# Substitutions in a nanobody against a DUF1311 protein

A methionine sits among the leucines, valine and isoleucines of a mostly helical patch on our target, a DUF1311 domain-containing protein from Enterobacteriaceae. Charged side chains share the patch with these oily ones. The binder is a nanobody, with three recognition loops called CDR1, CDR2 and CDR3.

Target sequence: MKLNIILSTLLLTVSCAGSAASFDCHRATGTDEKTICTDRQLSELDTEMAIKYHWLKGLAGMGVAGEMEDTQRAWLKKRQSCGSDSACLRTRYRQRIQALDKIYDSIPGPVI

Starting nanobody: QVQLVESGGGLVQAGGSLRLSCAASGRTSSIVRMGWFRQAQGKEREFVATIYLELGFTYYTNSVKGRFTISRDDATNTVYLQMNSLKPEDTAIYYCAANVRLRSPFNFTPGEYDYWGQGTQVTVSS

Here is the predicted structure of the unmutated complex.
């Protein structure tokens, strides 16, 4: 009986651009940014980094927060140098997250 | 548990340059932040510059911004203070300081730093 032709036409997947918390994927121009937007693991690392960065910056006064923004821009240039190399990008993100975690972990927790 | 040793102080003419070094030893993997303070004769110890080692964030007191640069050697546990365009007002004992824990993430007063070096004299002649 005739069952073989119908299944071949229904597997079109539309790849939606992923989101990133540190930049707008609809405006992504760098090969690093485009790679992050299409890789779920990298998109999740970007989100984790951005949340931790924003939280830490939120503890700073305006002068310190401004200097933190400059430091973050310098790190983004290092990320950009990875281009489309997903392993390079993962390494950059994990190292950055570890650096942010070291600051977070050094702050005393809630006092008993 | 952490020991800090400064070097590179000395006498220099106004407009000159010096580079201070701070070598950390002991349980150096736990150091989160290092910084430089200075104390002129008859004055309180004041903040100069700090660096968060892994994060790379740096912050400077206004009077040295643009003239002084704090940096870390990736290969060693050494922090530097490059001092350019030195002025007689920069004459002081310079102290290295470090934290393994932060009481407040962005407080740069002397009381917030846990470990201190012995100090190195910088003298800028007019």
């Amino acid at each position: 009986m005739k069952l073989n032709i119908i299944l071949s036409t229904l597997l079109l997947t539309v790849s939606c651009a992923g989101s990133a918390a540190s930049f707008d994927c609809h405006r992504a121009t760098g090969t690093d940014e485009k790679t992050i937007c299409t890789d779920r693991q990298l998109s999740e690392l970007d989100t984790e980094m951005a949340i931790k960065y924003h939280w830490l910056k939120g503890l700073a006064g305006m002068g310190v927060a401004g200097e933190m923004e400059d430091t973050q821009r310098a790190w983004l240039k290092k990320r950009q140098s990875c281009g489309s190399d997903s392993a390079c990008l993962r390494t950059r993100y994990r190292q950055r997250i570890q650096a942010l975690d070291k600051i977070y972990d050094s702050i005393p927790g809630p006092v008993i | 548990q952490v020991q800090l040793v400064e070097s590179g102080g000395g006498l220099v003419q106004a407009g000159g340059s010096l580079r201070l070094s701070c070598a950390a030893s002991g349980r150096t993997s736990s150091i989160v932040r290092m910084g430089w303070f200075r104390q002129a004769q008859g004055k309180e110890r004041e903040f100069v510059a700090t660096i968060y080692l892994e994060l790379g964030f740096t912050y400077y007191t206004n009077s040295v911004k643009g003239r002084f640069t704090i940096s870390r050697d990736d290969a060693t546990n050494t922090v530097y203070l490059q001092m350019n365009s030195l002025k007689p007002e920069d004459t002081a004992i310079y102290y290295c300081a470090a934290n393994v824990r932060l009481r407040s993430p962005f407080n740069f007063t002397p009381g917030e730093y846990d470990y201190w070096g012995q100090g190195t004299q910088v003298t800028v002649s007019s």

Every structure here is computed, and every effect is judged from a predicted interface rather than measured. Residues are numbered sequentially along each chain, without an antibody numbering scheme.

In the starting model, CDR1 makes backbone hydrogen bonds to target Lys102. Phe57 of CDR2 and Phe106 of CDR3 both lie against target Val64 and that methionine, Met68. Each round makes substitutions in the working design, meaning the best one so far, which at first is the starting nanobody.

Round 1. In this binder, P105Y is predicted to reduce binding sharply. Pro105 in CDR3 rests against target Leu59 and Ile107, and with tyrosine there the nanobody has no reliable placement. Proline is compact and restrains the backbone, so a large phenol may crowd the contact, change the loop's shape, or both.

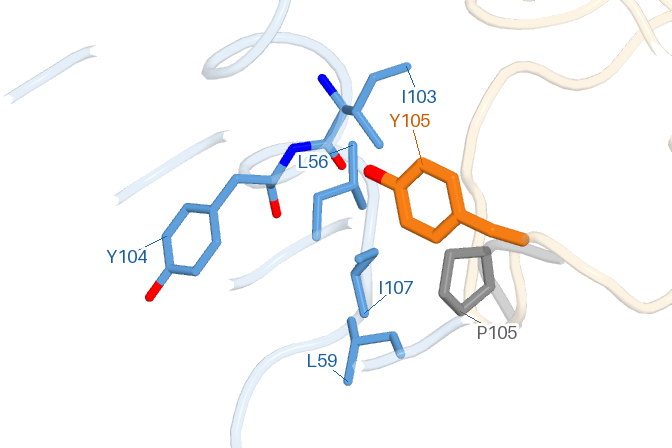
P105Y overlaid on the earlier pose near target Leu59 and Ile107, with the old side chain gray, the new one orange and target residues blue. Throughout, dashed lines are the polar contacts of just the one model drawn; only those that persist from model to model count as bonds in the text.

Round 2. If the binder undergoes L55R/F106M, the complex is expected to form far less readily. Leu55 in CDR2 touches target Leu100 and makes a backbone hydrogen bond to target Arg96, while binder Phe106 nestles among target Leu56, Leu59, Ala60, Val64 and Met68. No convincing pose emerges for the variant. A positive charge near target Arg96 and the loss of a broad aromatic ring are both plausible causes.

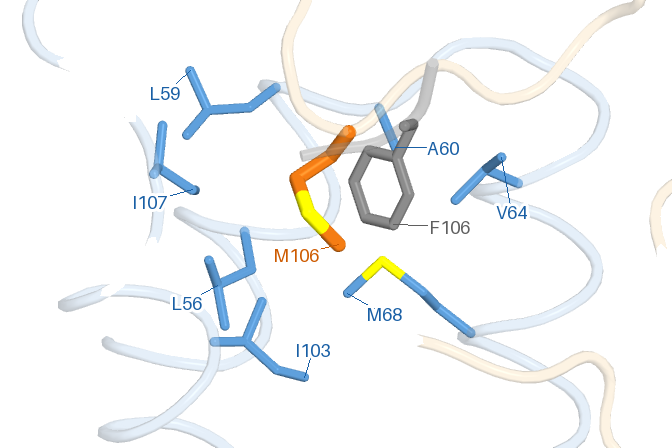
F106M with target Leu56, Leu59, Ala60, Val64 and Met68.

Round 3. For L55A/P105F, the computed consequence for complex formation is a large loss. Alanine removes most of the side chain that meets target Leu100, and phenylalanine replaces the proline beside target Leu59 and Ile107. The docking becomes uncertain. This echoes the result with tyrosine at binder position 105, though the shortened leucine could also be responsible.

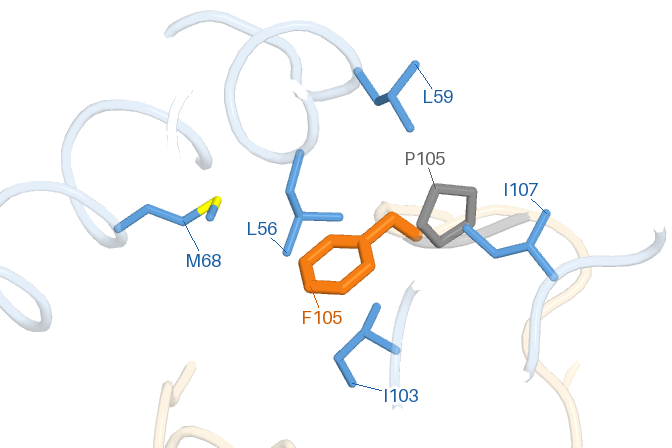
P105F overlaid on the earlier pose near target Leu56, Leu59 and Ile107.

Round 4. Modeling suggests that, upon F57Y/F108H, the binder loses much of its affinity. Binder Phe57 lies across target Val64, Glu67, Met68 and Thr71, and Phe108 in CDR3 also leans on that valine. Both replacements make a ring more polar, which may suit this largely oily surface poorly, but there is no trustworthy structure of the variant to check.

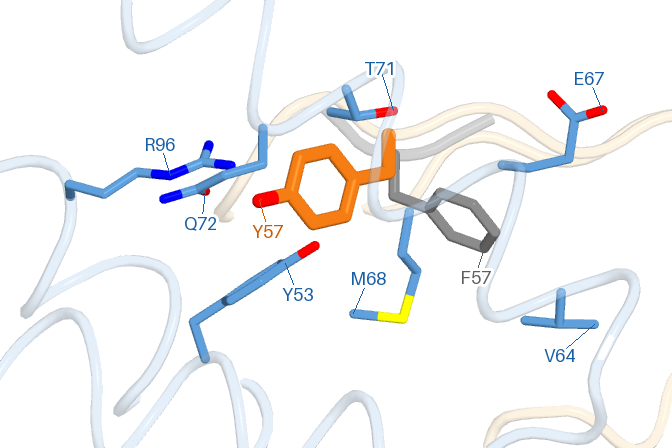
F57Y overlaid on the earlier pose near target Val64, Glu67, Met68 and Thr71.

Round 5. In the F57W/F106M variant, the predicted bond with the target is far weaker than in the working design. Both phenylalanines that meet target Met68 change at once, one to a larger ring system and the other to a flexible chain, and the model cannot settle on a pose. Both positions stay hydrophobic, which suggests that shape matters at one or both.

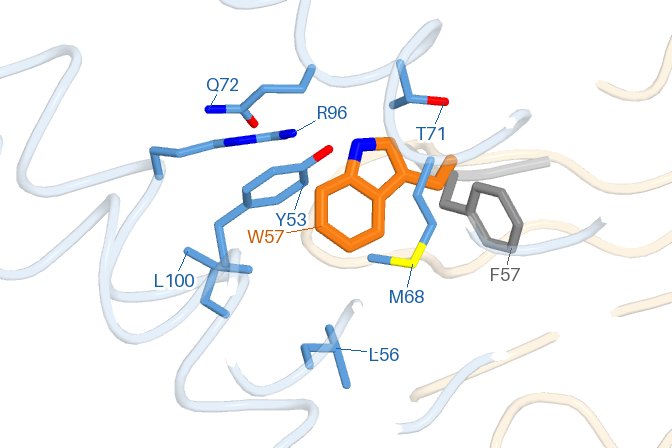
F57W overlaid on the earlier pose near target Met68, Thr71 and Arg96.

Round 6. F57I/F106S greatly reduces this binder's modeled binding. The same rings over target Val64 and Met68 give way to a branched isoleucine and a small polar serine, leaving no dependable pose. Serine probably cannot cover the surface around target Leu56 and Leu59, although this round does not separate the substitutions.

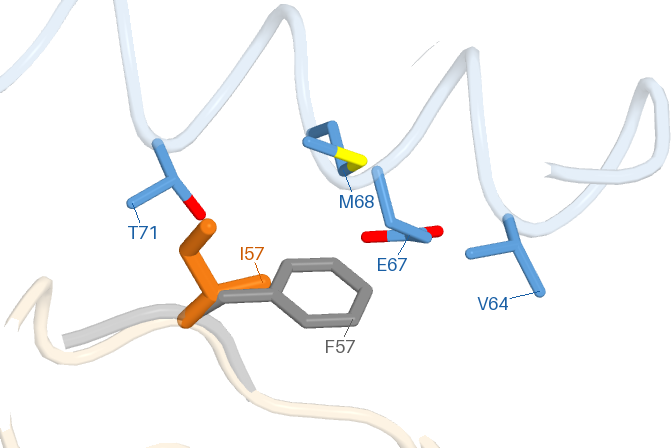
F57I overlaid on the earlier pose near target Val64, Glu67, Met68 and Thr71.

Round 7. With F57L/R101V, the complex is predicted to form much less readily. Leucine lacks the flat face that binder Phe57 presents to the helix carrying target Met68. Arg101 in CDR3 only grazes target Ser106, Ile107 and Pro108, but a light contact does not make a residue safe to replace. The variant's placement is unresolved, and either change could be the cause.

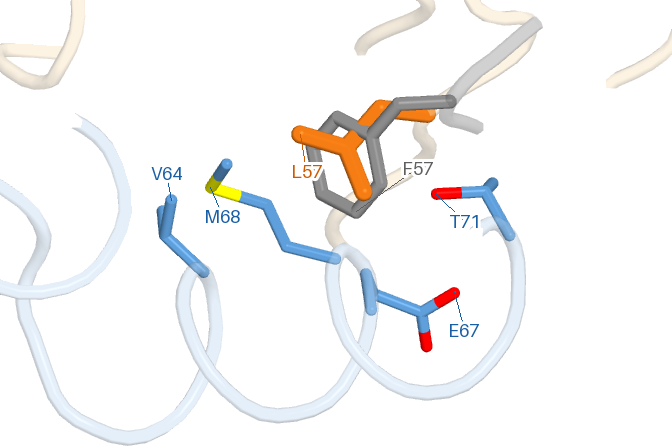
F57L with target Val64, Glu67, Met68 and Thr71.

Round 8. E54D/F108A brings a large predicted loss in complex formation. Glu54 in CDR2 sits against target Ala99 and Lys102, and aspartate keeps its charge on a shorter arm. Alanine at binder position 108 removes the ring that touches target Val64. That is chemically the more drastic change, but the pair yields no credible pose from which to assign blame.

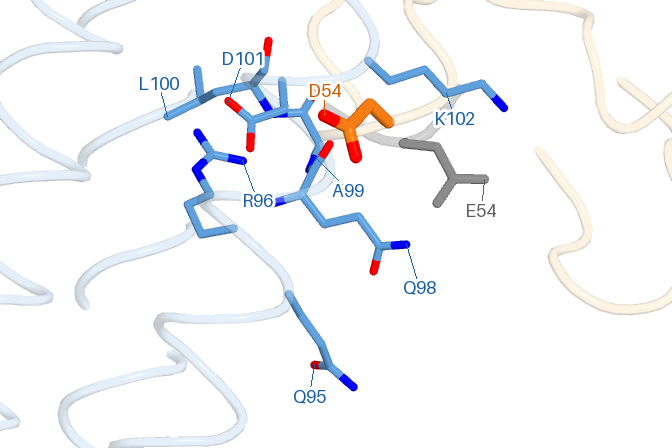
E54D overlaid on the earlier pose near target Ala99 and Lys102.

Round 9. Upon R101Y/L102Y, the modeled binder loses a great deal of affinity and has no clear docking position. In the working design, binder Leu102 hydrogen-bonds to target Ser106, backbone to backbone, while binder Arg101 brushes the same stretch. Tyrosine could make that backbone bond too, so the trouble may be that adjacent bulky rings disturb the path of CDR3.

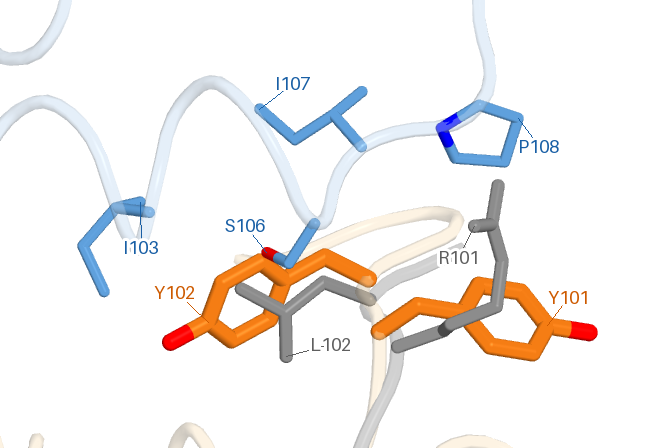
R101Y/L102Y overlaid on the earlier pose near target Ile103, Ser106, Ile107 and Pro108.

Round 10. In the F57I variant, computed binding is weaker than in the working design. The nanobody adopts a different pose, with its Ile57 against target Ile51 instead of Val64, Glu67, Met68 and Thr71. This substitution stands alone, so it suggests that the phenyl ring helps hold the original arrangement in a way that a branched hydrophobic side chain does not.

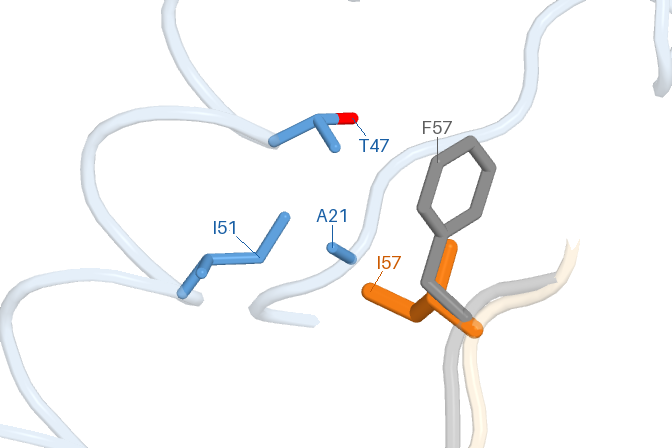
F57I with the old binder overlaid on the new pose, near target Ala21, Thr47 and Ile51.

Round 11. In this binder, S29K/F57Y is expected to reduce binding severely. Ser29 in CDR1 makes a backbone hydrogen bond to target Lys102, so a lysine here might bring like charges together. Tyrosine again adds a hydroxyl to the ring beside target Met68. With the variant's pose in doubt, neither explanation can be singled out.

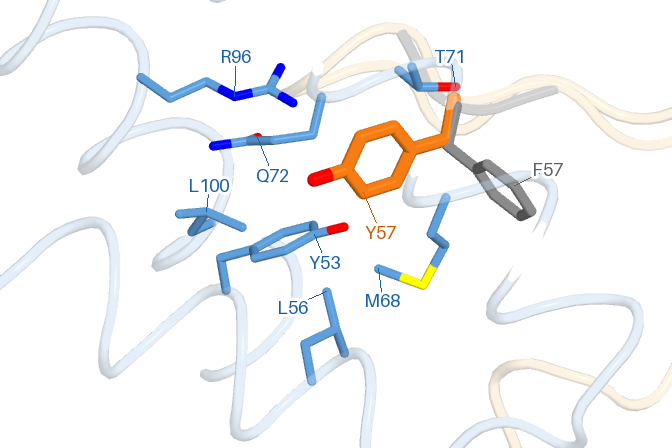
F57Y overlaid on the earlier pose near target Tyr53, Met68, Thr71 and Arg96.

Round 12. If the binder undergoes R101F, its modeled complex forms far less readily, and no firm pose remains. The faint contacts of binder Arg101 with target Ser106, Ile107 and Pro108 do not explain so large an effect. Perhaps this edge position needs a flexible, water-friendly side chain, and an oily ring alters how CDR3 folds.

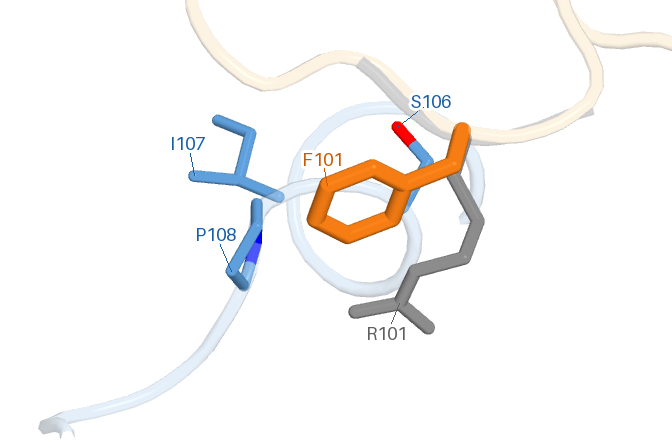
R101F overlaid on the earlier pose near target Ser106, Ile107 and Pro108.

Round 13. For V32F/F57Y, the predicted consequence is a steep loss in complex formation. Val32 in CDR1 fits against target Lys102 and Ser106, where phenylalanine may be too large, and the variant cannot be placed with confidence. Tyrosine at binder position 57 again accompanies a poor result, but it has always come with another substitution, so its own cost is unknown.

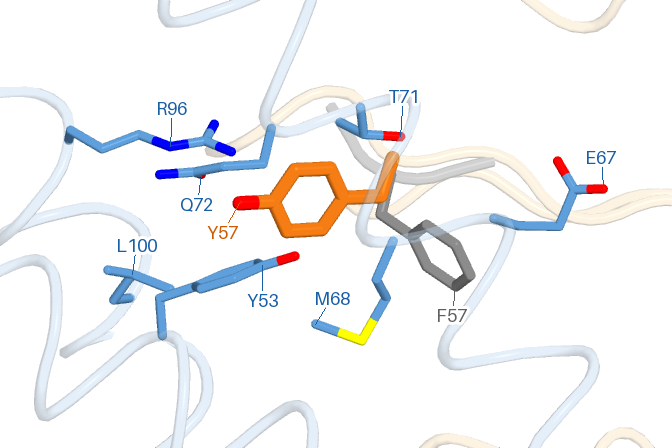
F57Y overlaid on the earlier pose near target Glu67, Met68 and Thr71.

Round 14. Modeling suggests that, upon E54D, the binder gains affinity. Its Asp54 keeps the contact with target Ala99 and forms a salt bridge with target Lys102, which glutamate merely rested against. Binder Val32 and Leu55 also gain contact with target Ile103. The shorter side chain seems to place its charge better and let its neighbors settle in. This also points to F108A, alone or in combination, as the problem in round 8. E54D joins the working design.

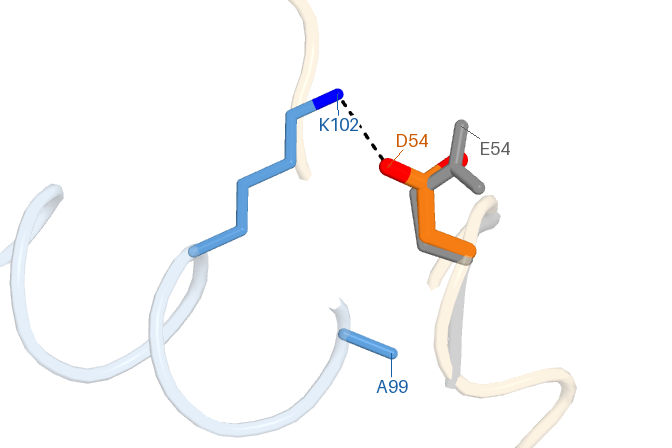
E54D with target Ala99 and Lys102.

Round 15. In the R101Q variant, the predicted bond with the target is about as strong as in the working design. Binder Arg101 skims target Ser106 and Pro108, whereas glutamine settles against that proline. The positive charge appears dispensable, and the contrast with phenylalanine fits a preference for a flexible polar side chain. With no clear gain, the working design keeps arginine.

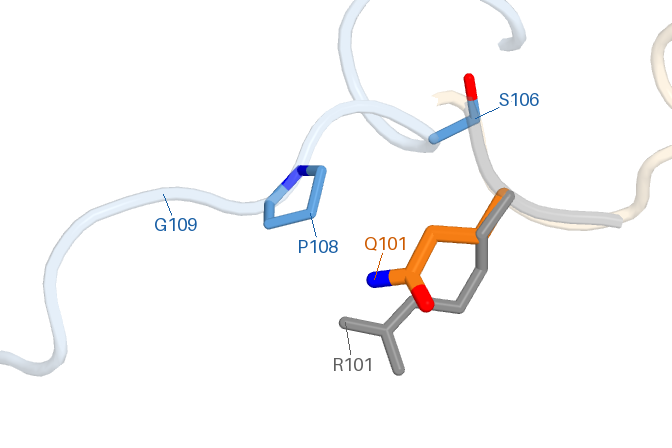
R101Q with target Ser106, Pro108 and Gly109.

Round 16. In this binder, L53P/D114N is predicted to boost binding greatly. Neither position 53 in CDR2 nor position 114 in CDR3 touches the target steadily, before or after. Elsewhere, binder Leu55 gains target Met68 and gives up Ala99, and binder Pro105 gains target Leu56. The salt bridge from binder framework Lys65 to target Glu67 disappears, as does the contact of binder Phe108 with target Val64. The benefit is presumably indirect: proline may stiffen CDR2 in a useful shape, or removing a charge may adjust CDR3. Neither can take sole credit, and both join the working design.

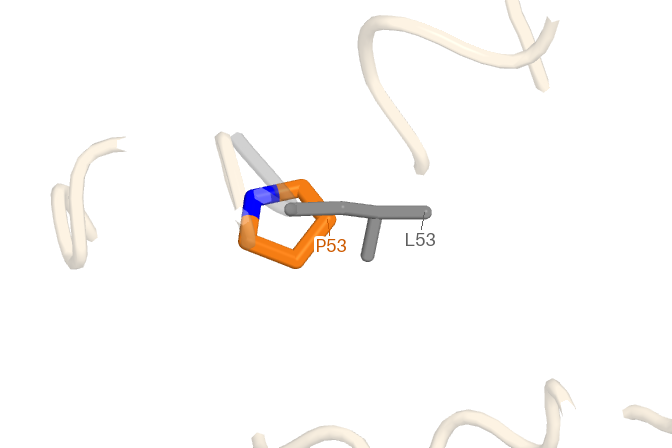
L53P, with no target residue near enough to be drawn.

Round 17. With V32L/L102Q, the complex is expected to form much less readily. Binder Leu32 still meets target Lys102 and Ser106 but loses valine's contact with Ile103. Binder Gln102 hydrogen-bonds to target Ser106, but the backbone-to-backbone pairing is gone, and binder Leu55 regains target Ala99. The changes may unseat the loops from this end of the target helix, though their shares are unknown. Neither is kept.

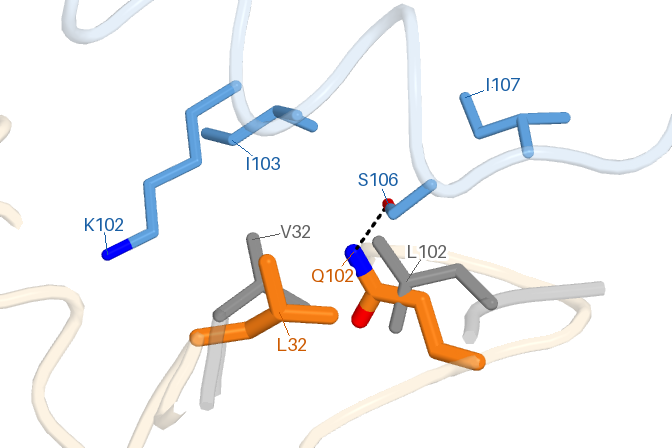
V32L/L102Q with target Lys102, Ile103, Ser106 and Ile107.

Round 18. F57L/R101F produces a large computed loss in complex formation. Binder Leu57 keeps target Glu67 and Met68 but trades Val64 for Thr71, while binder Phe101, like arginine, hardly reaches target Ser106. Binder Leu55 stops packing against target Arg96. New contacts from binder Tyr59, Leu102 and Phe108, to target Gly63, Ser106 and Val64 respectively, do not compensate. R101F was damaging alone, so the loss cannot be pinned on leucine, and the working design stands.

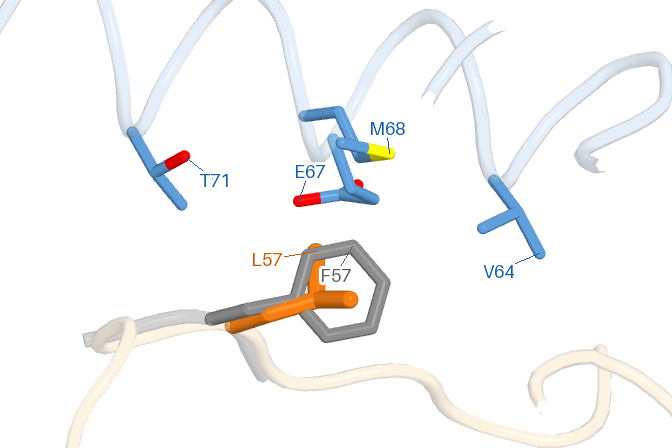
F57L with target Val64, Glu67, Met68 and Thr71.

The best design overall is L53P/E54D/D114N, from rounds 14 and 16. It is predicted to bind far better than the starting nanobody, and its interface is modeled with confidence.

Final sequence: QVQLVESGGGLVQAGGSLRLSCAASGRTSSIVRMGWFRQAQGKEREFVATIYPDLGFTYYTNSVKGRFTISRDDATNTVYLQMNSLKPEDTAIYYCAANVRLRSPFNFTPGEYNYWGQGTQVTVSS

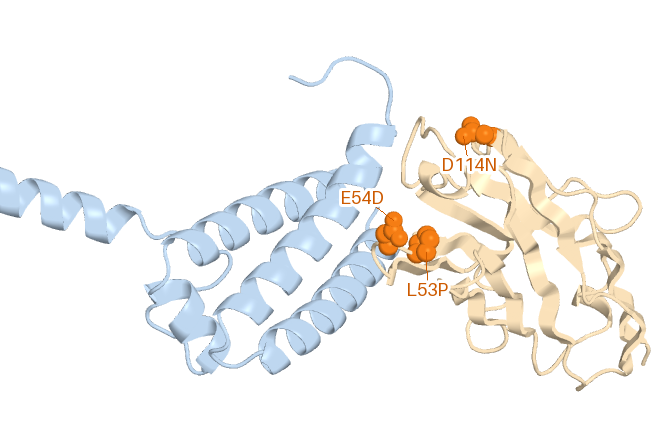
The whole final complex, with the target pale blue, the binder pale orange and the L53P/E54D/D114N side chains as orange spheres.

The predictions favor a binder that covers this target's oily patch with closely fitted hydrophobic side chains. Binder Phe57 and Phe106 share target Val64 and Met68, and binder Leu55 reaches target Met68, Leu100 and Ile103. The binder's compact Pro105 meets target Leu56, Leu59, Ile103 and Ile107, while its Tyr52 and Tyr59 add cover over target Ile103 and Val64 respectively.

Around that core, the models favor a short acidic side chain at binder position 54 to pair with target Lys102, alongside backbone hydrogen bonds from binder Ser29 and Ile31. They also retain the binder's small Val32 against target Ile103 and the backbone pairing of its Leu102 with target Ser106. Binder position 101 accepts arginine or glutamine, and away from the contact surface Pro53 and Asn114 are favored as a pair.

The clearest things to avoid in the binder are tyrosine at 105, phenylalanine at 101 and isoleucine at 57, each predicted to weaken binding on its own. Other replacements of Phe57, and those of Val32, Leu55, Leu102, Phe106 and Phe108, fare badly in combinations, so the predictions support keeping those binder residues, with less certainty about each.